Interviewer: The starting design is a 69-residue minibinder against xanthine-guanine phosphoribosyltransferase from Gammaproteobacteria.

Target sequence: MSEKYVVTWDMFQMHARRLSERLLPASQWKGIIAVSRGGLFPAAVLARELGLRHIETVCIASYHDHNNQGELQVLHAAQVPNGGEGFIVVDDLVDTGNTARAIRQMYPNAKFVTVFAKPAGAELVDDYVIDIPQNTWIEQPWDLGLTFVPPLSRK

Starting binder: MKILRIYYDGKLVYEGKITSIKFISVHDYPDKVVANVQLYDENDDYNVLQVIVDKKTGKAKAYKYKITE

Predicted structure:
């Protein structure tokens, strides 16, 4: 049995809104740094809910060569003062924590949050909304295809 | 205290004591049905209860994930 959480758009929005509630009052924040790409989605919700218009990105990729597994490469990192003080760094999920460790080095004074956390990485974020078991696959709504269905009112 | 029962095709998929339901949605995909229930259970823990129906087999399973407070 493989456990899987299929995240639908409505559930994702509600989880991200719940994350936003924990970040109140909004006046304490200068802006948001989204961890591209997965962090872009909760960042939009956070920005809307907290009324923040300054949104930046940090882009980290992993790759493999013939002799190594899983090296991180920073493709772009927003430049913000004071180690990110007053900024929220947001990603969708913390799993093993490799990205989180890099984020902590780049933005040591930022608040780092995710929507989902697995046990191996949960200690590396300041807050998250959903506990996910380590061996559970998360299917994010932007990876799900939808087919057209007739409106329920025609039944 | 309330009892939540979820059936698919006449068969019980989930039964549990709950205090309240906060949100329900159902999504119909070509290969599966996904039903979501945000609820407080009998221990007053906040959870997502997800029922997934596999359309190929007709089998349904329920999963619960804790929403942190």
């Amino acid at each position: 049995m493989s456990e899987k959480y299929v995240v639908t758009w409505d559930m994702f929005q509600m989880h991200a809104r719940r994350l936003s509630e924990r970040l109140l009052p909004a006046s304490q924040w200068k802006g948001i740094i989204a961890v591209s790409r997965g962090g872009l989605f909760p960042a939009a919700v956070l920005a809307r809910e907290l009324g923040l218009r300054h949104i930046e990105t940090v882009c980290i990729a992993s790759y493999h060569d013939h002799n190594n597994q899983g090296e991180l490469q920073v493709l772009h990192a927003a430049q913000v003062p004071n180690g990110g003080e007053g900024f929220i760094v947001v990603d969708d999920l913390v799993d093993t924590g490799n990205t989180a460790r890099a984020i902590r080095q780049m933005y040591p004074n930022a608040k780092f949050v995710t929507v989902f956390a697995k046990p191996a990485g949960a200690e590396l974020v300041d807050d998250y909304v959903i506990d996910i078991p380590q061996n559970t696959w998360i299917e994010q709504p932007w990876d799900l295809g939808l087919t057209f269905v007739p409106p329920l009112s025609r039944k | 205290m309330k009892i939540l029962r979820i059936y698919y095709d006449g068969k019980l998929v989930y039964e549990g004591k709950i205090t309240s339901i906060k949100f329900i949605s159902v999504h119909d995909y070509p290969d599966k049905v996904v039903a979501n229930v945000q609820l407080y259970d009998e221990n007053d823990d906040y959870n997502v209860l997800q029922v997934i129906v596999d359309k190929k087999t007709g089998k349904a399973k329920a999963y619960k994930y804790k929403i942190t407070e």

How does it sit?

Designer: The structures are models, and every effect on binding comes from computation rather than experiment. The binder lays a sheet across the target's N-terminal strand and the following helix. Binder Phe23, Ser25, His27, Asn36 and Gln38 gather around target Thr8, Asp10, Met11 and Met14, while binder Gln50 and Tyr65 hydrogen-bond to that strand's backbone. The binder's tail runs along target Tyr128 to Asp131, beside Arg18 and Arg22.

Interviewer: What does T68D do in that tail?

Designer: Predicted binding is greatly reduced. Binder Thr68 hydrogen-bonds to target Arg22 and the backbone of Tyr128 and Val129, and with aspartate the binder has no reliable placement. A negative charge might seem suited to the nearby arginines, but aspartate lacks threonine's hydroxyl donor and methyl group, which probably fit this niche.

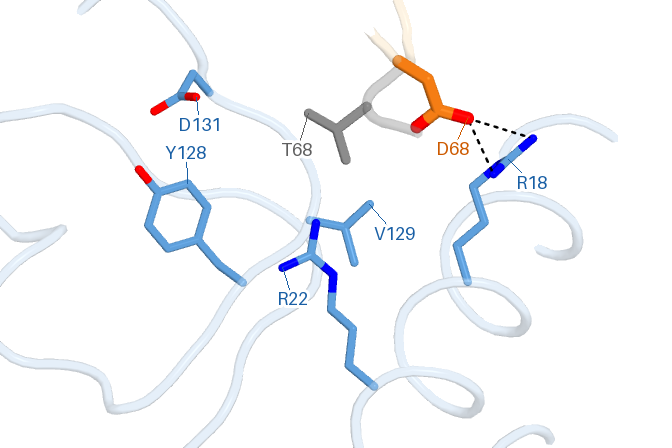
T68D near target Arg22, Tyr128 and Val129, with the old side chain gray, the new one orange and target residues blue. Dashes in these pictures mark polar contacts in a single prediction; the discussion ignores those that don't recur across predictions.

Interviewer: And Y46A, in the fourth strand?

Designer: It ranks lower. Binder Tyr46 rests against target Arg18, which alanine hardly reaches. Binder Gln38 also loses its contact with target Met11, and the tail loses a hydrogen bond to Arg18, so the ring may support its neighbours.

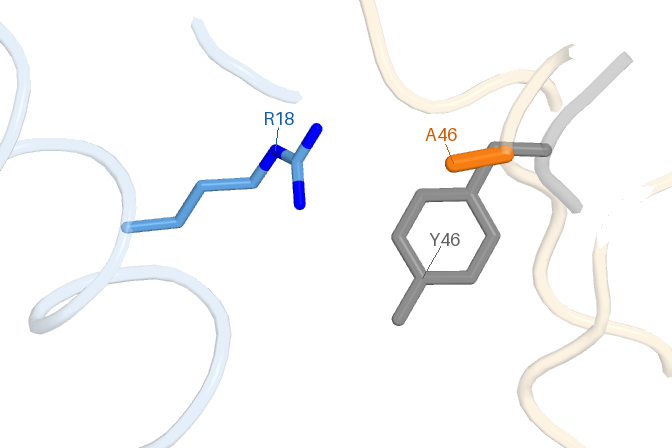
Y46A beside target Arg18.

Interviewer: What about H27Q, K66F and T68W together?

Designer: They rank much lower, and the model cannot settle on a complex. Binder His27 normally hydrogen-bonds to target Asp10, and binder Lys66 pairs backbones with target Asp131. Tryptophan may be too bulky to replace Thr68, but this step cannot assign the blame.

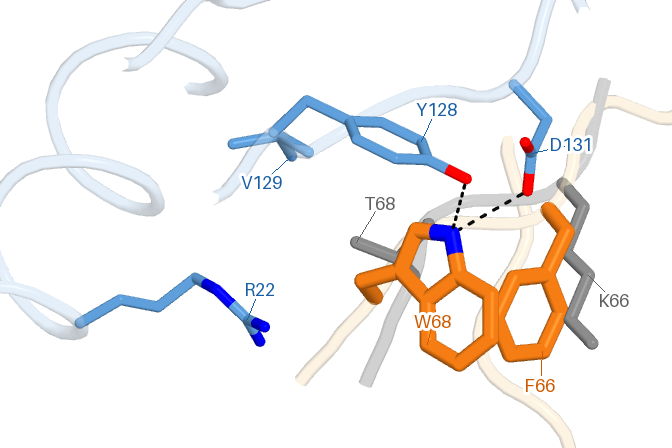
T68W and K66F with target Arg22, Tyr128, Val129 and Asp131.

Interviewer: How does N36W fare, in the third strand?

Designer: It is predicted to diminish binding sharply. Binder Asn36 hydrogen-bonds to target Thr8 and lies against Met11, whereas the variant finds no convincing position. A large indole probably cannot fit where that small amide sits.

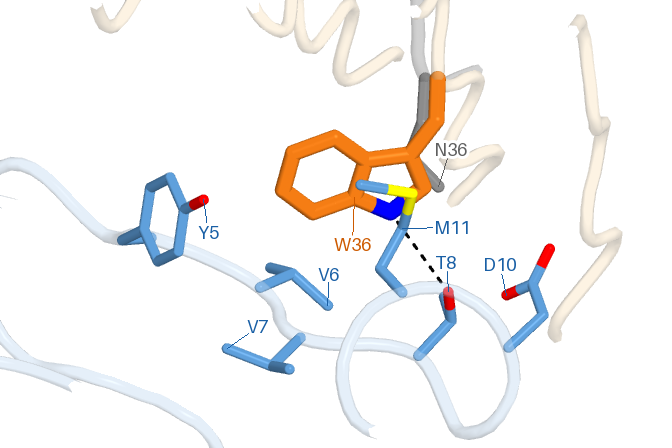
N36W among target Val6, Thr8, Asp10 and Met11.

Interviewer: And Q38Y, along the same strand?

Designer: That ranks far lower. Binder Gln38 leans on target Met11, and with tyrosine the docking becomes uncertain, perhaps because a long, rigid ring crowds the helix. The starting sequence remains the working design.

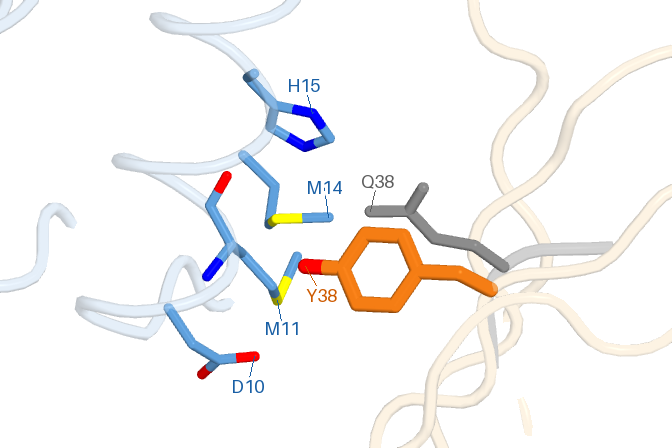
Q38Y facing target Met11, Met14 and His15.

Interviewer: What happens with F23H and Y29M?

Designer: Predicted binding is reduced. Binder Phe23 covers target Asp10, Met11 and Met14; histidine gains a hydrogen bond to Asp10 but gives up Met11. Binder Tyr29 lies on target Leu146, which methionine only grazes. Lost packing may outweigh the new bond, though either edit could be responsible.

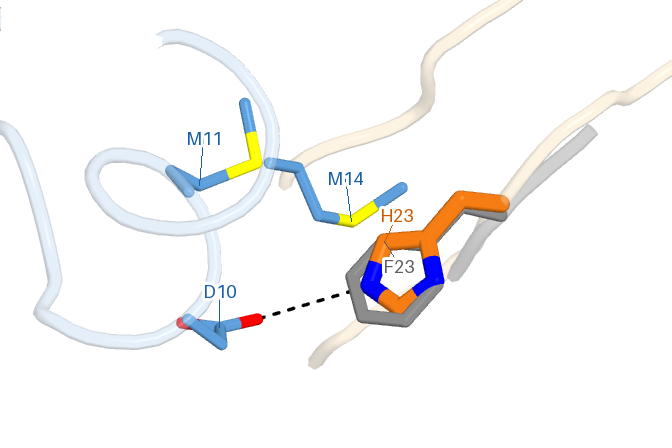
F23H against target Asp10, Met11 and Met14.

Interviewer: Y65F removes a hydroxyl in the fifth strand. What follows?

Designer: Predicted binding is improved, and the edit enters the working design. The hydrogen bond to the backbone of target Lys4 goes, but the ring stays against target Tyr5, Ile132 and Pro133 and adds Thr136. This largely nonpolar patch seems to value the ring's fit above that bond.

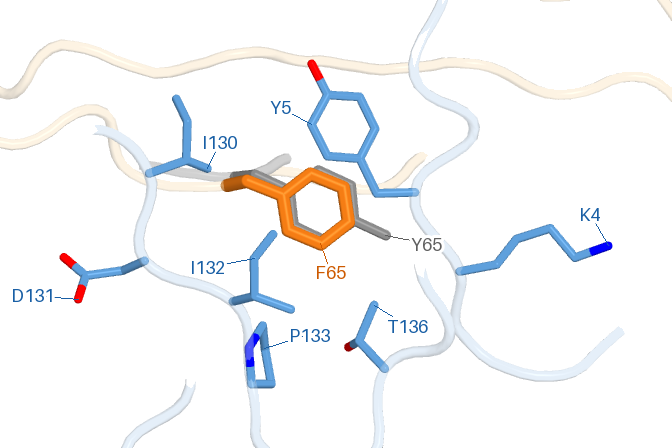
Y65F among target Lys4, Tyr5, Ile132, Pro133 and Thr136.

Interviewer: And the same swap nearby, Y63F?

Designer: It ranks higher and is kept. Binder Tyr63 rests on target Glu3, while phenylalanine only brushes Glu3 and Lys4. The contacts do not explain the gain.

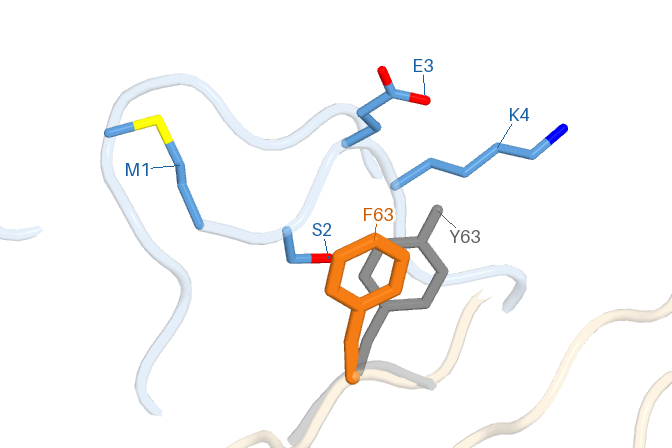
Y63F beside target Met1, Ser2, Glu3 and Lys4.

Interviewer: What does Q50L do, in the fourth strand?

Designer: It greatly reduces predicted binding, leaving no dependable model of the complex. Binder Gln50 touches target Tyr5 and Val6 and hydrogen-bonds to the Val6 backbone. Leucine cannot make that bond, and may cover a polar backbone group without offering it a partner.

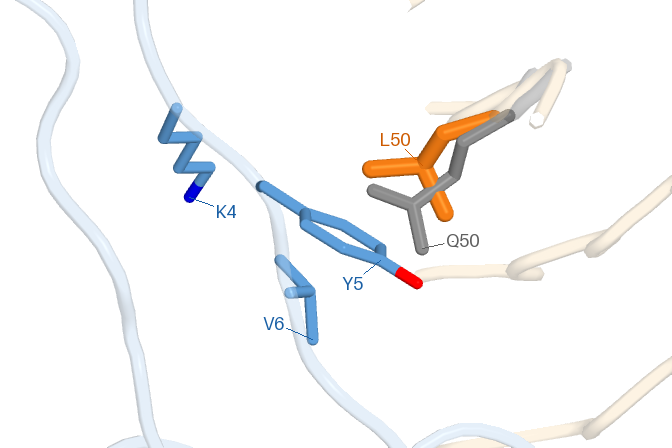
Q50L, laid onto the earlier design's pose, with target Lys4, Tyr5 and Val6.

Interviewer: How about F65Y, putting the hydroxyl back?

Designer: It ranks lower, so binder Phe65 stays. Tyrosine keeps target Tyr5, Ile132 and Pro133 but loses Thr136, and its earlier hydrogen bond does not return. Both directions of the swap favor the plain ring.

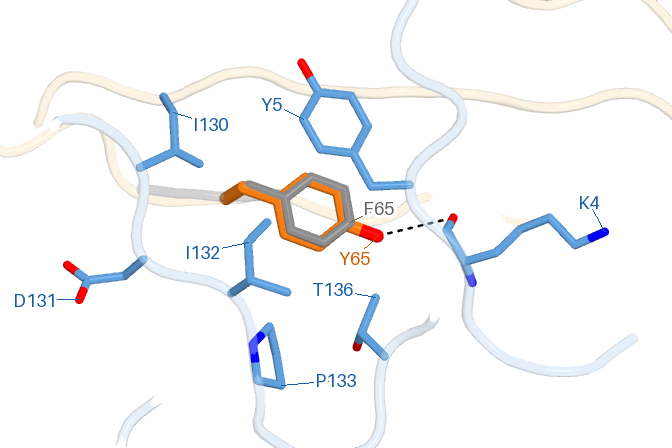
F65Y with target Tyr5, Ile132, Pro133 and Thr136.

Interviewer: H27K puts a positive charge in the second strand, near target Asp10. What is the result?

Designer: Predicted binding is strongly reduced. Lysine still touches target Thr8, but loses histidine's hydrogen bond to Asp10 and forms no salt bridge in its place. Binder Asn36 also shifts its bond from target Thr8 to the Val6 backbone. Geometry appears to matter more than charge here.

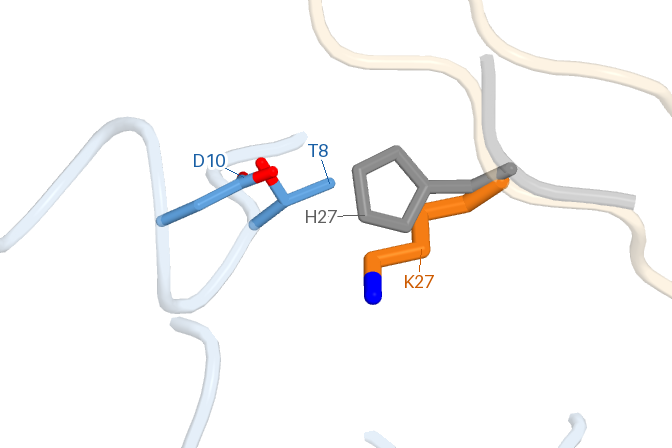
H27K beside target Thr8 and Asp10.

Interviewer: And T19K with H27N?

Designer: The pair ranks far lower. Binder position 19 makes no lasting contact either way. Binder Asn27 reaches target Thr8 without bonding to Asp10, and binder Asn36 again loses its bond to Thr8. That points toward H27N without isolating it.

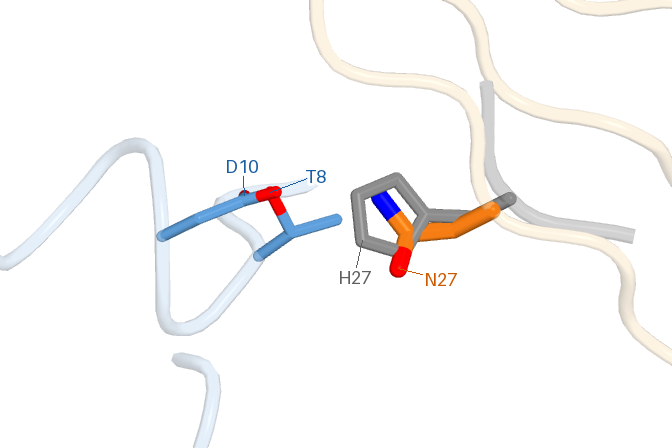
H27N with target Thr8 and Asp10.

Interviewer: What comes of K22E, F23Y and E69Q?

Designer: They are predicted to boost binding, and all three join the working design. Binder Tyr23 keeps the ring on target Met11 and Met14 and adds a hydrogen bond to Asp10, a bond that histidine made only while losing Met11. Binder position 22 has no steady partner before or after, and position 69 still only skims target Arg18 and Arg22. Tyrosine is a plausible contributor, but the gain belongs to the set.

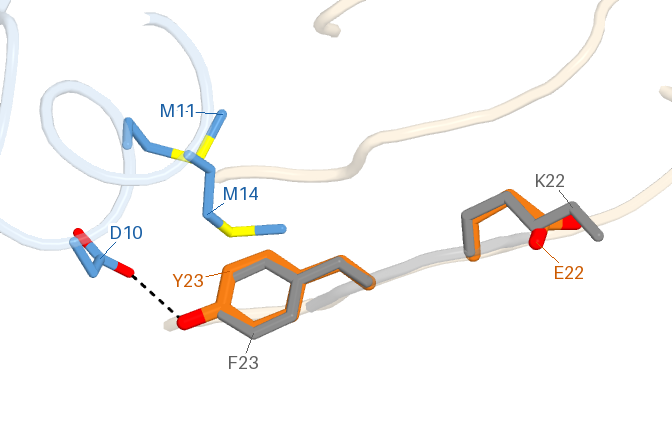
F23Y and K22E, with target Asp10, Met11 and Met14.

Interviewer: What about P30T, Q50E and F63R?

Designer: That step ranks much lower, with the binder's placement left in doubt. In the working design, binder Pro30 meets target Leu146, binder Phe63 meets target Ser2 and Glu3, and binder Gln50 bonds to the target backbone. Glutamate lacks the amide's hydrogen-bond donor, which could matter, but so could the other edits.

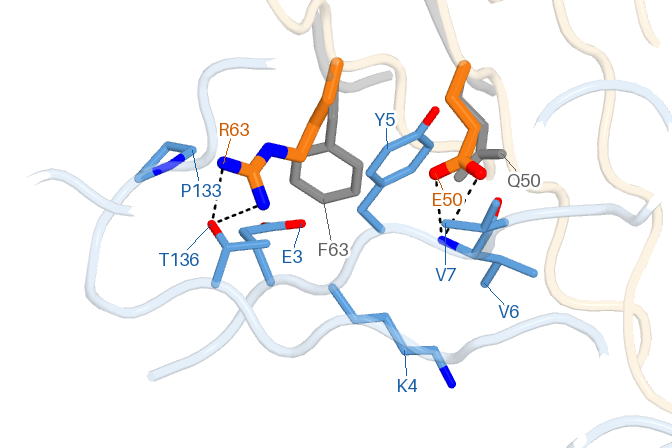
Q50E and F63R near target Glu3, Lys4, Tyr5 and Val6.

Interviewer: How does H27N do alone?

Designer: It is predicted to diminish binding greatly. Yet asparagine here retains both the contact with target Thr8 and the hydrogen bond to Asp10. Binder Phe65 slips off target Thr136 while other contacts appear, and none of this clearly explains so large a drop.

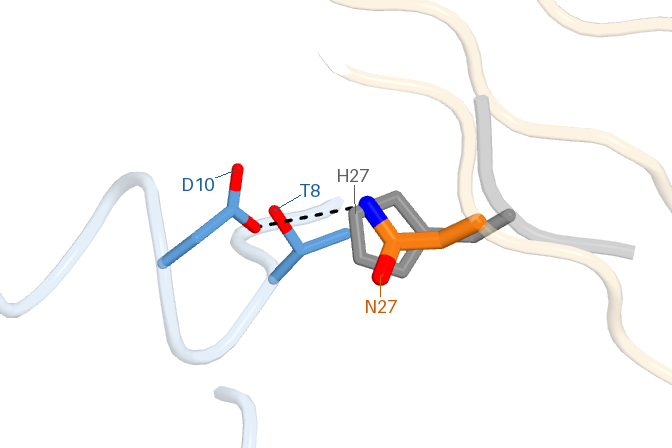
H27N facing target Thr8 and Asp10.

Interviewer: And Q50N, a shorter amide?

Designer: Predicted binding is improved, and binder Asn50 carries forward. It keeps the hydrogen bond to the backbone of target Val6 and the contact with Tyr5, though it no longer packs against Val6. Binder His27 gains a hydrogen bond to target Thr8, which binder Val34 now touches too. The shorter link may let the sheet settle closer.

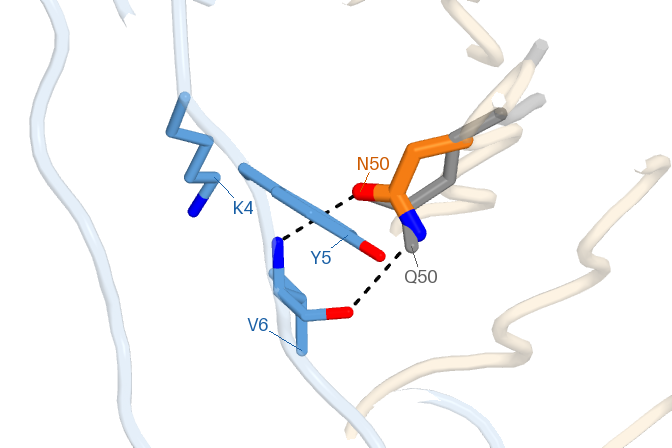
Q50N alongside target Lys4, Tyr5 and Val6.

Interviewer: With binder Asn50 in place, what does H27N do?

Designer: It ranks far lower again. Asparagine stays against target Thr8 but loses the hydrogen bonds to both Thr8 and Asp10. Since it also fares poorly when the Asp10 bond survives, the shape of histidine's ring probably counts along with its bonding.

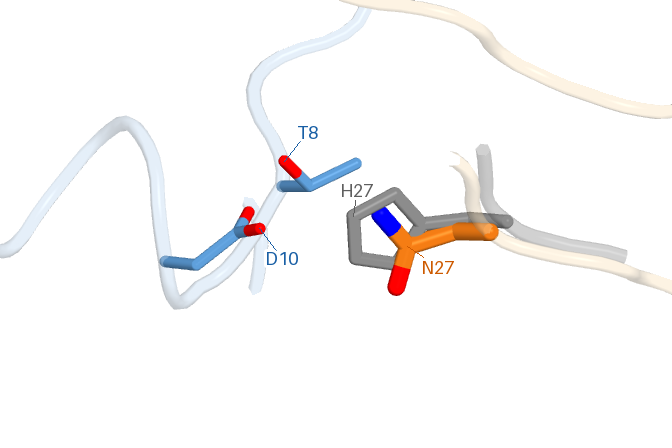
H27N next to target Thr8 and Asp10.

Interviewer: What happens with Q38I and Y46N?

Designer: The pair ranks higher, and both are kept. Binder Ile38 spans target Met11 and Met14, where glutamine met only Met11, and its compact hydrocarbon suits methionines. Binder Asn46 replaces ring packing with a hydrogen bond to target Arg18, and binder Glu22 gains a salt bridge to that arginine. Unlike alanine, asparagine keeps Arg18 engaged, although neither edit can be credited separately.

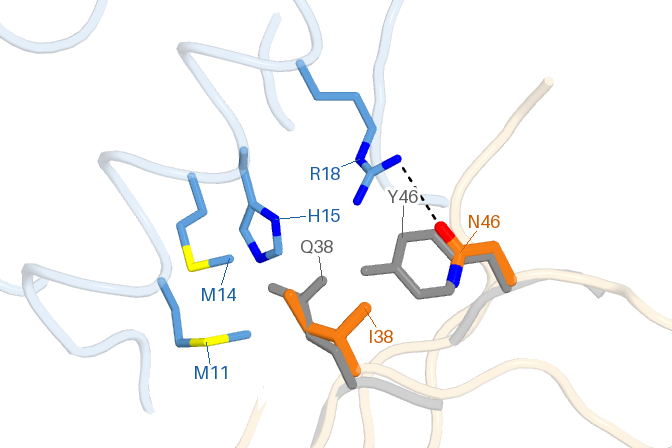
Q38I and Y46N along target Met11, Met14, His15 and Arg18.

Interviewer: And F65N?

Designer: Predicted binding is sharply reduced. Binder Phe65 nestles among target Lys4, Tyr5, Ile132, Pro133 and Thr136, whereas asparagine makes only glancing contacts. Binder Lys32 also loses a salt bridge to target Glu139, and binder Asn46 its bond to target Arg18. A small polar side chain probably leaves this patch unfilled.

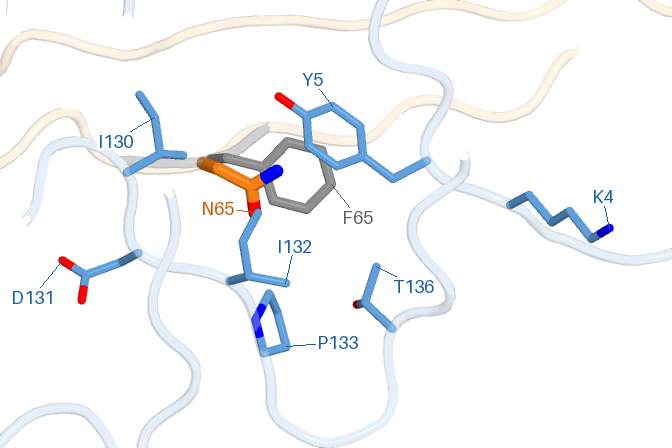
F65N among target Lys4, Tyr5, Ile132, Pro133 and Thr136.

Interviewer: Which design is best overall?

Designer: The working design with K22E, F23Y, Q38I, Y46N, Q50N, Y63F, Y65F and E69Q. It ranks far higher than the start, and its interface is modelled with confidence.

Final binder: MKILRIYYDGKLVYEGKITSIEYISVHDYPDKVVANVILYDENDDNNVLNVIVDKKTGKAKAFKFKITQ

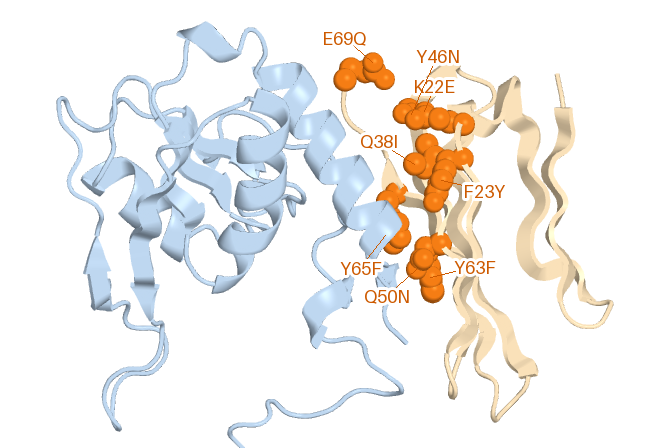
The final complex, with the target pale blue, the binder pale orange and side chains that differ from the start as orange spheres.

Interviewer: So what does this target want from a binder?

Designer: The predictions favor nonpolar packing around closely fitted polar contacts. For packing, they prefer phenylalanine at binder position 65, against target Tyr5, Ile132 and Pro133, and also at binder position 63, for less clear reasons. Binder Tyr23 and Ile38 cover target Met11 and Met14, while binder Asn46 and Glu22 engage target Arg18, though these four are supported only by combined edits.

For the polar contacts, they favor binder His27 and Asn36 at target Thr8 and Asp10, a short amide at binder position 50 for the backbone of target Val6, and binder Thr68 at target Arg22, Tyr128 and Val129. On the binder, they argue against lysine or asparagine at 27, tryptophan at 36, tyrosine at 38, alanine at 46, leucine at 50, a small polar residue at 65 and aspartate at 68. A nearby opposite charge or an extra hydrogen bond is not enough to improve predicted binding; the side chain apparently has to fit as well.